# Nanobody substitutions against an Immunity protein 63 domain-containing protein

The target is a bacterial Immunity protein 63 domain-containing protein.

Target sequence: MARKIDAPIEFLPAIGRSPYDAEPHVEIRNGELFYVVVERGKEIRRDKAVDLDDLLYLIFKTITFDMACRYLIRLGTDSTDQRSIIFSKQEELLGILNEEWKLLVQVEHAEV

Starting nanobody, numbered sequentially along the chain: EVQLVESGGGLVQAGGSLRLSCVASGITVFFAVLAWYRQPPGNERDWVATISFSGTDYADSVKGRFTVSRDNAKNTLYLQMNSLEPEDTATYYCWDFKNGIWGQGTLVTVSS

Structure prediction before any mutation:
Amino acid sequence: MARKIDAPIEFLPAIGRSPYDAEPHVEIRNGELFYVVVERGKEIRRDKAVDLDDLLYLIFKTITFDMACRYLIRLGTDSTDQRSIIFSKQEELLGILNEEWKLLVQVEHAEV
Amino acid sequence: EVQLVESGGGLVQAGGSLRLSCVASGITVFFAVLAWYRQPPGNERDWVATISFSGTDYADSVKGRFTVSRDNAKNTLYLQMNSLEPEDTATYYCWDFKNGIWGQGTLVTVSS
Repeated sequence: MARKIDAPIEFLPAIGRSPYDAEPHVEIRNGELFYVVVERGKEIRRDKAVDLDDLLYLIFKTITFDMACRYLIRLGTDSTDQRSIIFSKQEELLGILNEEWKLLVQVEHAEV
Repeated sequence: EVQLVESGGGLVQAGGSLRLSCVASGITVFFAVLAWYRQPPGNERDWVATISFSGTDYADSVKGRFTVSRDNAKNTLYLQMNSLEPEDTATYYCWDFKNGIWGQGTLVTVSS
């Protein structure tokens, strides 16, 4: 999946317990999936995923948003519609991976 | 519910240094794409720097003098400004690309 959009491999979360650093990882607790970030021994964020597809969506939504923002910066800016440009690019990237993910993120973008 | 609060502005002589802070609430800074903008008196807002979990970018006018960073445990964005020049005089804002939210700004005045 990351290869289809040239996503950097270092952005993929580790499976299992995160070490002391601020890298994202995946945990399984009582049969539930979590996307977790820990920094310097402190839990910063924990997102519950309902299944593997939802977990992958959470992961790639984050990655593609970052890629879309970098796309905007590389364009060298017309600042008038920055969010519109970012949202359209993220939707495109997610759509390459999974058309349902594109539709899901489009709903989220409309609510912002 | 998303808030950004800037602080650390003030009066400084040319050649001096300041560090600005932007405390975020309602978002997790680690996953956010955040930026510093500035608005010189009587002018439009100009992009200064962007930070995400994948890296940083700077406007050419501030490269080598300004450093953007973050403390994810404190949910805080920083801008370290060195070798300040009178043309750096502006109100500095932090910005969240996803939610389109500005802070209230912090005034920096660089005297010659």

All structures and binding outcomes here are computed predictions, with no experimental measurement behind them.

## Candidate 1: S52Q

The binder's S52, in CDR2, hydrogen-bonds to D66 on a target helix. For binding to the target, S52Q is predicted to be strongly detrimental.

The variant cannot be placed reliably, so its contacts are unknown. Glutamine can also donate a hydrogen bond, but it is probably too long for a spot where serine already reaches D66. The starting design stays.

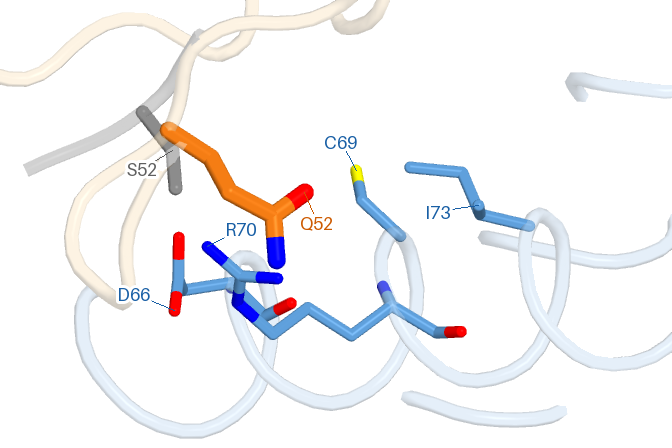
S52Q overlaid on the earlier pose near target D66, C69, R70 and I73, with the old side chain gray, the new one orange and target residues blue. Throughout, dashed lines are the polar contacts of just the one model drawn; the text goes by what most predictions agree on, which may be fewer bonds.

## Candidate 2: S54E, F97I and N99D

The binder's S54, in CDR2, hydrogen-bonds to target D66 and R70 and rests against F11. In CDR3, F97 lies against target C69, L72 and I86, and N99 makes a backbone hydrogen bond with target R83. In the model, these substitutions together seem unfavorable to binding.

No dependable pose emerges. An acid beside target D66 or the loss of an aromatic ring from a hydrophobic patch could be responsible, but this candidate cannot separate the effects. None is kept.

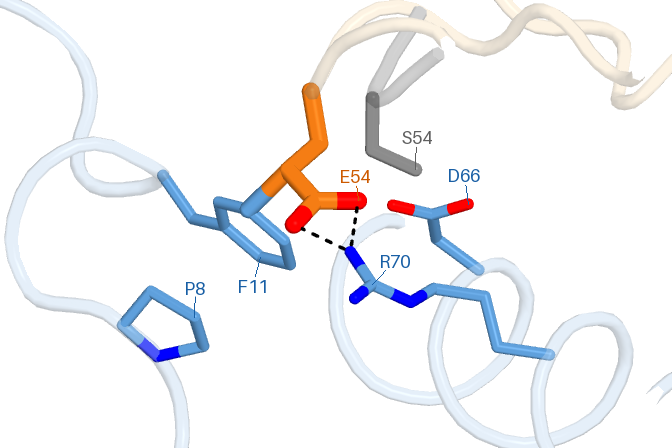
S54E with target P8, F11, D66 and R70.

## Candidate 3: F30Y

The binder's F30, in CDR1, touches target A22, P24 and V37. Predicted affinity after F30Y stands about level with that of the best design so far.

Y30 keeps P24 and V37 but loses A22. The ring apparently does much the same job, and the added hydroxyl finds no partner on the target. F30 is retained.

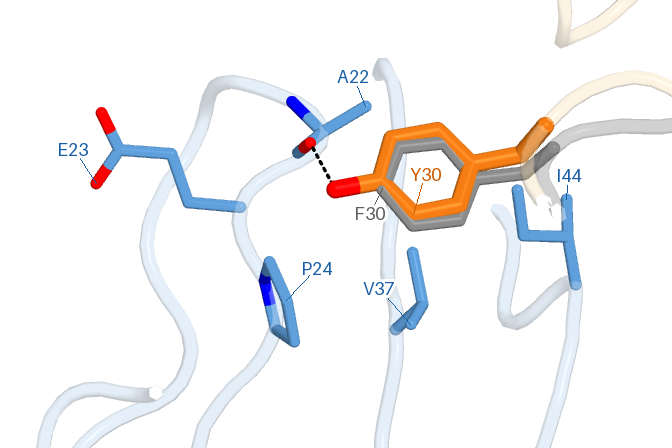
F30Y with target A22, E23, P24, V37 and I44.

## Candidate 4: S54E

This time only the binder's S54 changes, the serine that bonds to target D66 and R70 beside F11. Judged against the best design so far, the S54E variant's modelled hold on the target is looser.

Its position on the target is uncertain. Glutamate might pair with R70, but it is larger than serine and brings negative charge toward D66, a likely poor trade for the hydroxyl. This substitution alone could account for the decline in candidate 2, and it is dropped.

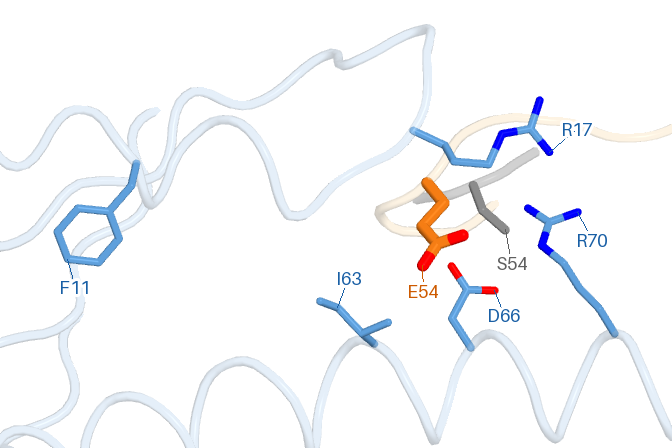
S54E with target F11, R17, I63, D66 and R70.

## Candidate 5: K98P

The binder's K98, in CDR3, leans on target F65. Predicted consequence of K98P: greatly strengthened binding.

P98 has no lasting contact with the target, but the pose shifts. Binder F31 gains target A22 and P24 while leaving Y35 and R45, binder F30 leaves V37, and framework W47 meets target I73. The benefit probably comes from this reseating, although the contacts do not explain why proline brings it about. K98P is carried forward in the new best design so far.

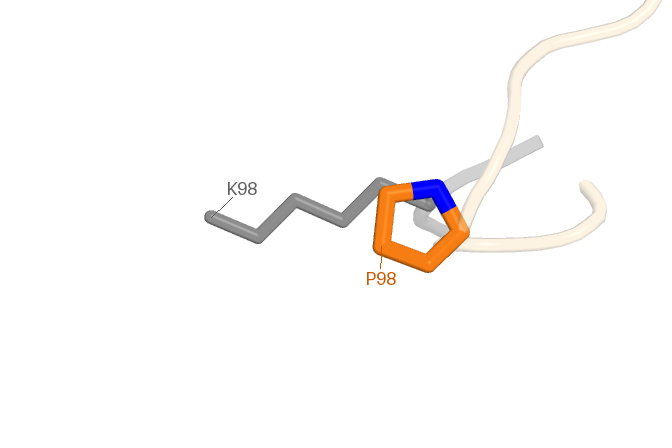
K98P, with the old binder overlaid on the new pose and no target residue near enough to draw.

## Candidate 6: T28S, F30Y and S54R

In CDR1, the binder's T28 grazes target A22, E39 and R40, and F30 now lies along the target loop from A22 to P24. Binder S54 bonds to target D66 and R70 through both side chain and backbone. Basically, these substitutions push predicted binding sharply downward.

The model finds no convincing placement. S54R is the main suspect, since it puts a long cation beside target R70 in place of a compact hydrogen-bonding residue, but it is not tested alone. All are discarded.

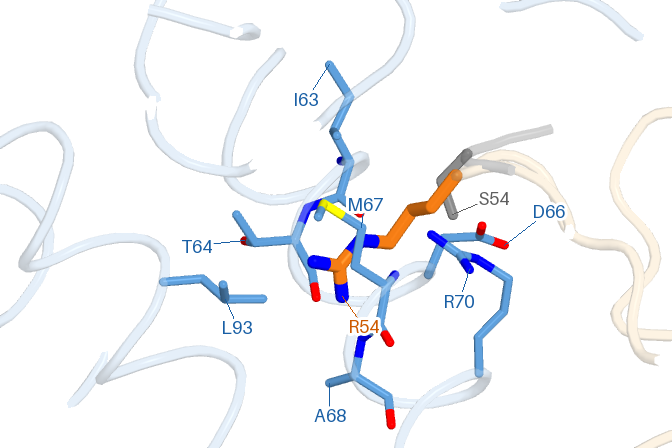
S54R overlaid on the earlier pose, with target residues including I63, D66, M67 and R70.

## Candidate 7: T28L, F30K and G55H

The binder's T28 lightly brushes target A22, E39 and R40, and F30 covers A22 to P24. G55, in CDR2, just reaches target P8 and R70. For binding to the target, the combination is computed to be highly detrimental.

There is no trustworthy pose to inspect. Histidine may crowd the CDR2 turn, or the CDR1 substitutions may disturb that loop, and the blame cannot be assigned. The K98P design stays.

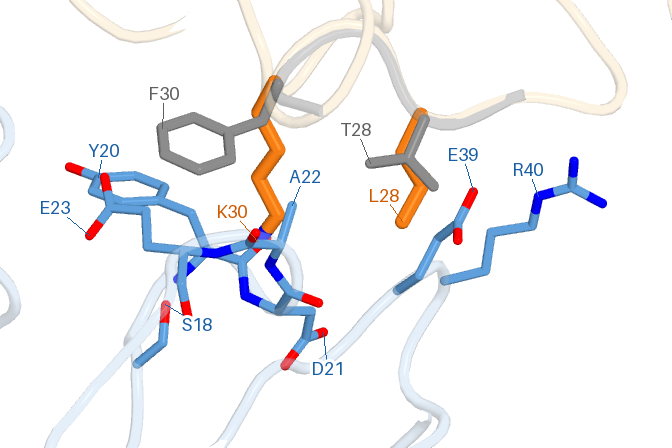
F30K and T28L overlaid on the earlier pose, with target residues including A22, E23, E39 and R40.

## Candidate 8: F30Y

F30Y is now tried in the shifted pose, where the binder's F30 touches target A22, E23 and P24. When placed in the best design so far, it seems inconsequential for predicted binding.

Y30 touches the same residues. As in candidate 3, the hydroxyl appears to be accommodated without contributing, and the substitution is not kept.

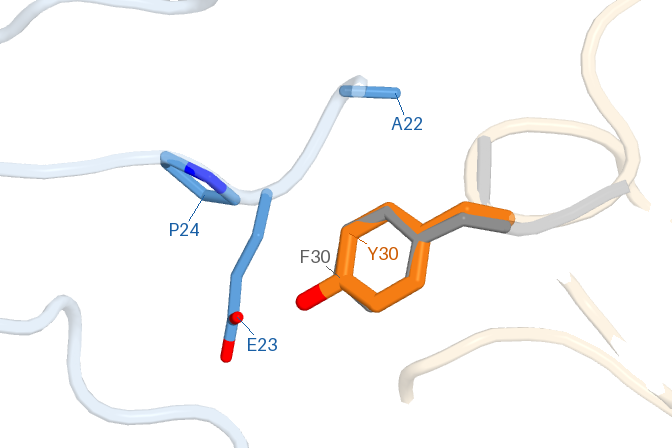
F30Y with target A22, E23 and P24.

## Candidate 9: I27L, F31L and T50V

In CDR1, the binder's I27 skims target R40, while F31 sits against A22, P24, V37 and E39. In CDR2, T50 lies on target R70 and I73. Modelled affinity after these substitutions stands roughly level with that of the best design so far.

Neither leucine stays in contact with the target, and binder S54 loses its backbone bond to R70. V50 keeps R70 and I73, plausibly because valine has nearly the shape of threonine. The F31 ring seems dispensable, unless another change offsets its loss. Nothing is carried forward.

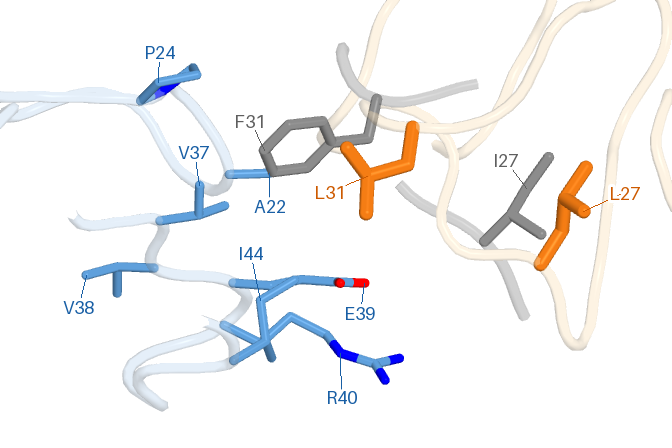
F31L and I27L with target residues including A22, P24, V37, E39 and R40.

## Candidate 10: I27P, D57G and Y58F

The binder's I27 has only marginal contact with target R40. At the end of CDR2, D57 forms a salt bridge with target R70, and Y58 makes a backbone hydrogen bond with target R74. Judged against the best design so far, this variant's predicted hold is much looser.

Its binding geometry is unresolved. Removing the acid that pairs with R70 is a plausible cause, though proline could also distort CDR1. The set is rejected.

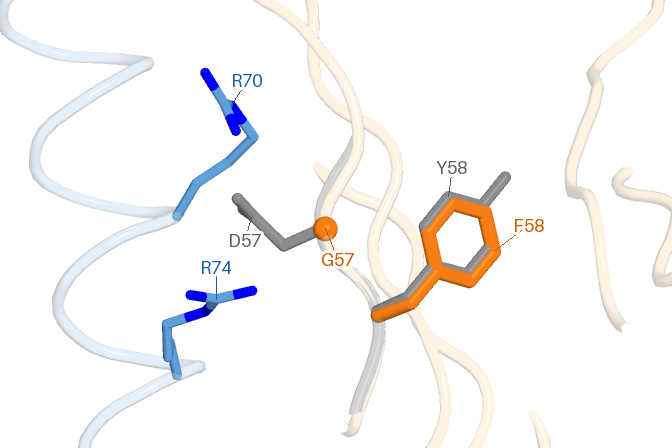
D57G and Y58F overlaid on the earlier pose, with target R70 and R74.

## Candidate 11: T50W

The binder's T50 rests against target R70 and I73. Computed consequence of T50W: severely weakened binding.

The variant settles into no clear pose. Valine was tolerated here in candidate 9, so size is a likelier problem than the lost hydroxyl: an indole probably cannot fit against the helix. T50 stays.

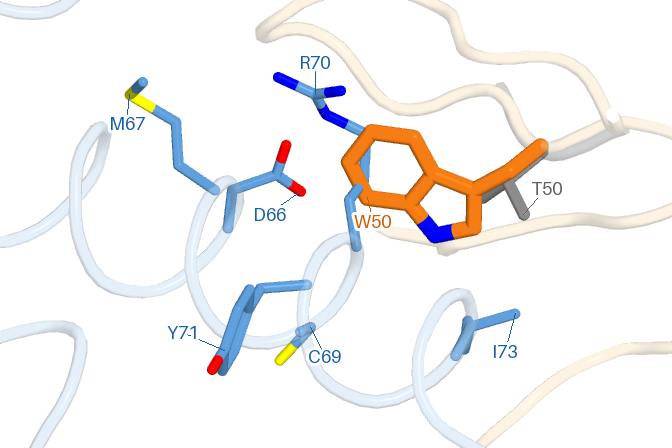
T50W overlaid on the earlier pose, with target residues including D66, C69, R70 and I73.

## Candidate 12: F31Q, V33I and P98R

In CDR1, the binder's F31 contacts target A22, P24, V37 and E39, and V33 touches target C69. P98, in CDR3, has no stable partner on the target. Basically, this combination pushes predicted binding upward.

Q31 lies against target A22 and hydrogen-bonds to its backbone. I33 keeps C69 and extends to D66, while R98 forms a salt bridge with E39 on a target strand. Binder F30 loses its contacts with A22 to P24.

Better polar pairing and fuller packing against the helix could each help, but no substitution can be credited individually. Proline is evidently not required at 98 in this setting. All three are carried forward in the new best design so far.

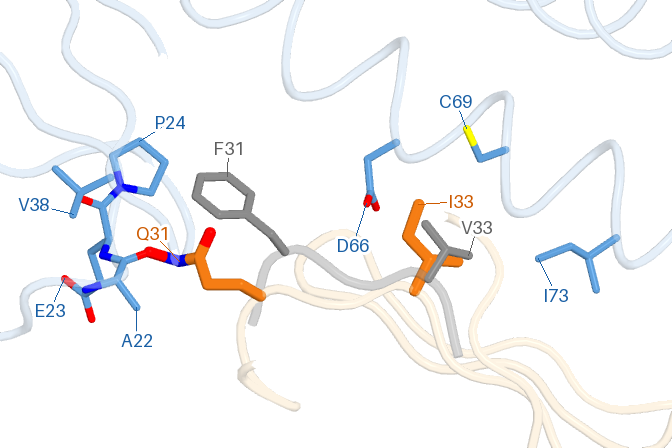
F31Q and V33I with target residues including A22, P24, D66 and C69.

## Candidate 13: F30Y, S54R and T56S

The binder's F30 now has no persistent target contact. S54 still bonds to target D66 and R70, and T56, also in CDR2, grazes R70. For binding to the target, these substitutions are predicted to be very detrimental.

No reliable complex is obtained. F30Y was neutral in earlier backgrounds and T56S is conservative, so suspicion again falls on arginine at 54, without proof. None is adopted.

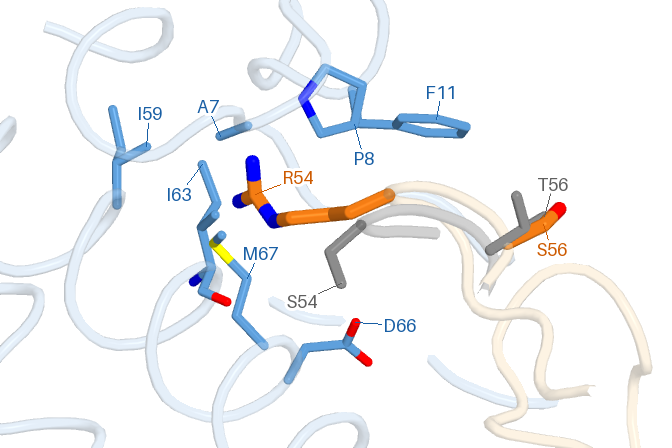
S54R and T56S overlaid on the earlier pose, with target residues including P8, F11, I63 and D66.

## Candidate 14: G55Y

The binder's G55 makes glancing contact with target P8 and R70. It seems that G55Y, placed in the best design so far, is strongly unfavorable to modelled binding.

The variant cannot be positioned with confidence. The turn may need glycine's backbone freedom, or there may be no room for a side chain. Either would also fit the result with G55H in candidate 7. G55 is retained.

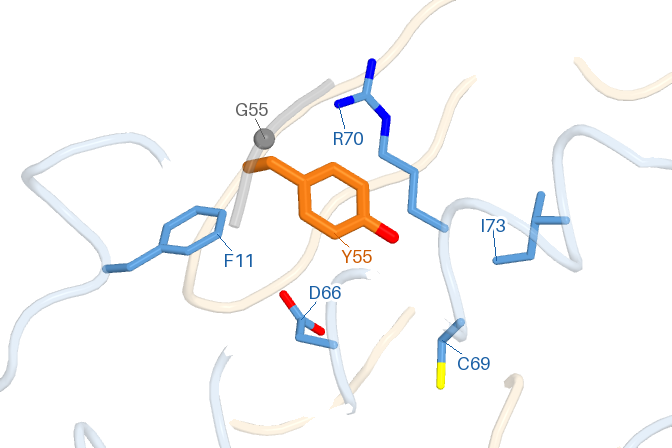
G55Y with target F11, D66, C69, R70 and I73.

## Candidate 15: S52Q, S54V and G55D

The binder's S52 bonds to target D66 and touches R70, S54 bonds to both, and G55 sits at the fringe of target P8 and R70. Predicted affinity after these substitutions stands far below that of the best design so far.

The pose is undetermined. S52Q was damaging alone in the starting design and may suffice here. Valine also removes the hydroxyl at 54, and aspartate adds charge near target D66. All are dropped.

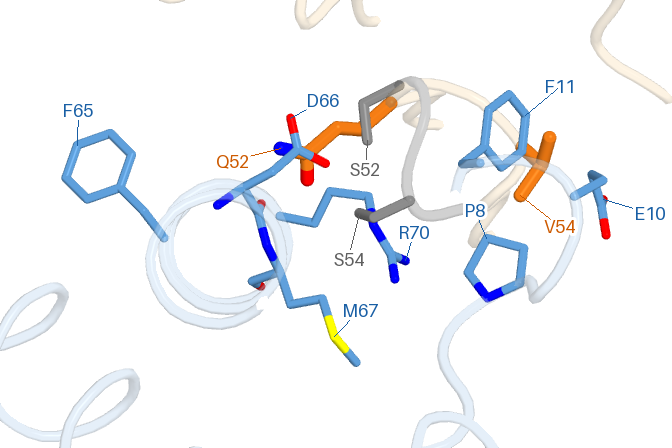
S54V and S52Q overlaid on the earlier pose, with target residues including F11, F65, D66 and R70.

## Candidate 16: F53S

The binder's F53, in CDR2, lies against target F11, I63 and D66. Judged against the best design so far, the F53S variant's computed hold is neither noticeably firmer nor looser.

S53 keeps only F11, and binder Q31 loses its hydrogen bond to the target's A22 backbone. The contacts do not explain why these losses cost so little, but the ring appears less important than the neighboring serines. F53 stays.

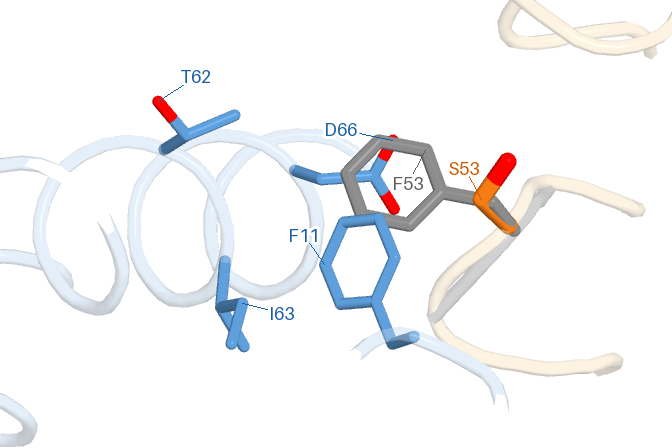
F53S with target F11, T62, I63 and D66.

## The final design

The best design overall is candidate 12, which differs from the start by F31Q, V33I and K98R. It is predicted to bind much better than the starting nanobody, with moderate confidence in the modelled interface.

Final sequence: EVQLVESGGGLVQAGGSLRLSCVASGITVFQAILAWYRQPPGNERDWVATISFSGTDYADSVKGRFTVSRDNAKNTLYLQMNSLEPEDTATYYCWDFRNGIWGQGTLVTVSS

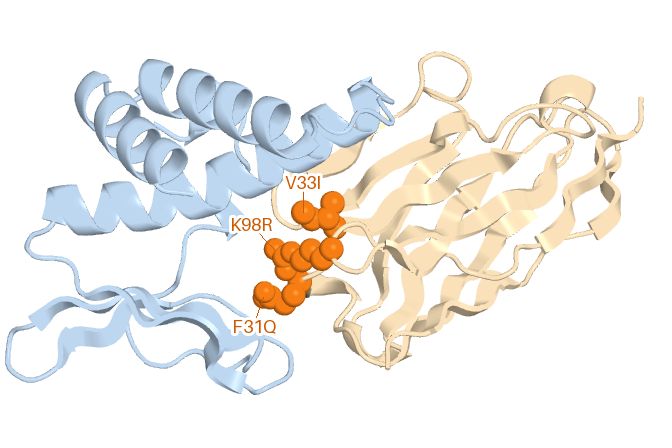
The final complex, with the target pale blue, the binder pale orange and the side chains that differ from the start as orange spheres.

## What this target wants from a binder

The predictions favor a close fit of CDR2 against the target helix bearing D66 and R70. Binder positions 52 and 54 suit serines that hydrogen-bond there, 55 suits glycine, and 50 suits a compact residue such as threonine or valine. D57 supplies an acid for target R70, though its value is not tested alone.

Along the same helix, the favored design covers target C69, L72 and I73 with the hydrophobic binder residues I33, W47, W95 and F97. Elsewhere, binder Q31 bonds to the target's A22 backbone and R98 pairs with target E39; these arrive together with I33 and are supported only as a set. Position 98 deserves attention because changing it alone can reseat the binder, whereas the aromatics at 30, 31 and 53 appear replaceable.

The predictions argue most clearly against glutamine at 52, glutamate at 54, tryptophan at 50 and tyrosine at 55. Every candidate that replaces S52, S54 or G55 is predicted to bind worse, so this part of CDR2 is best kept small and uncharged.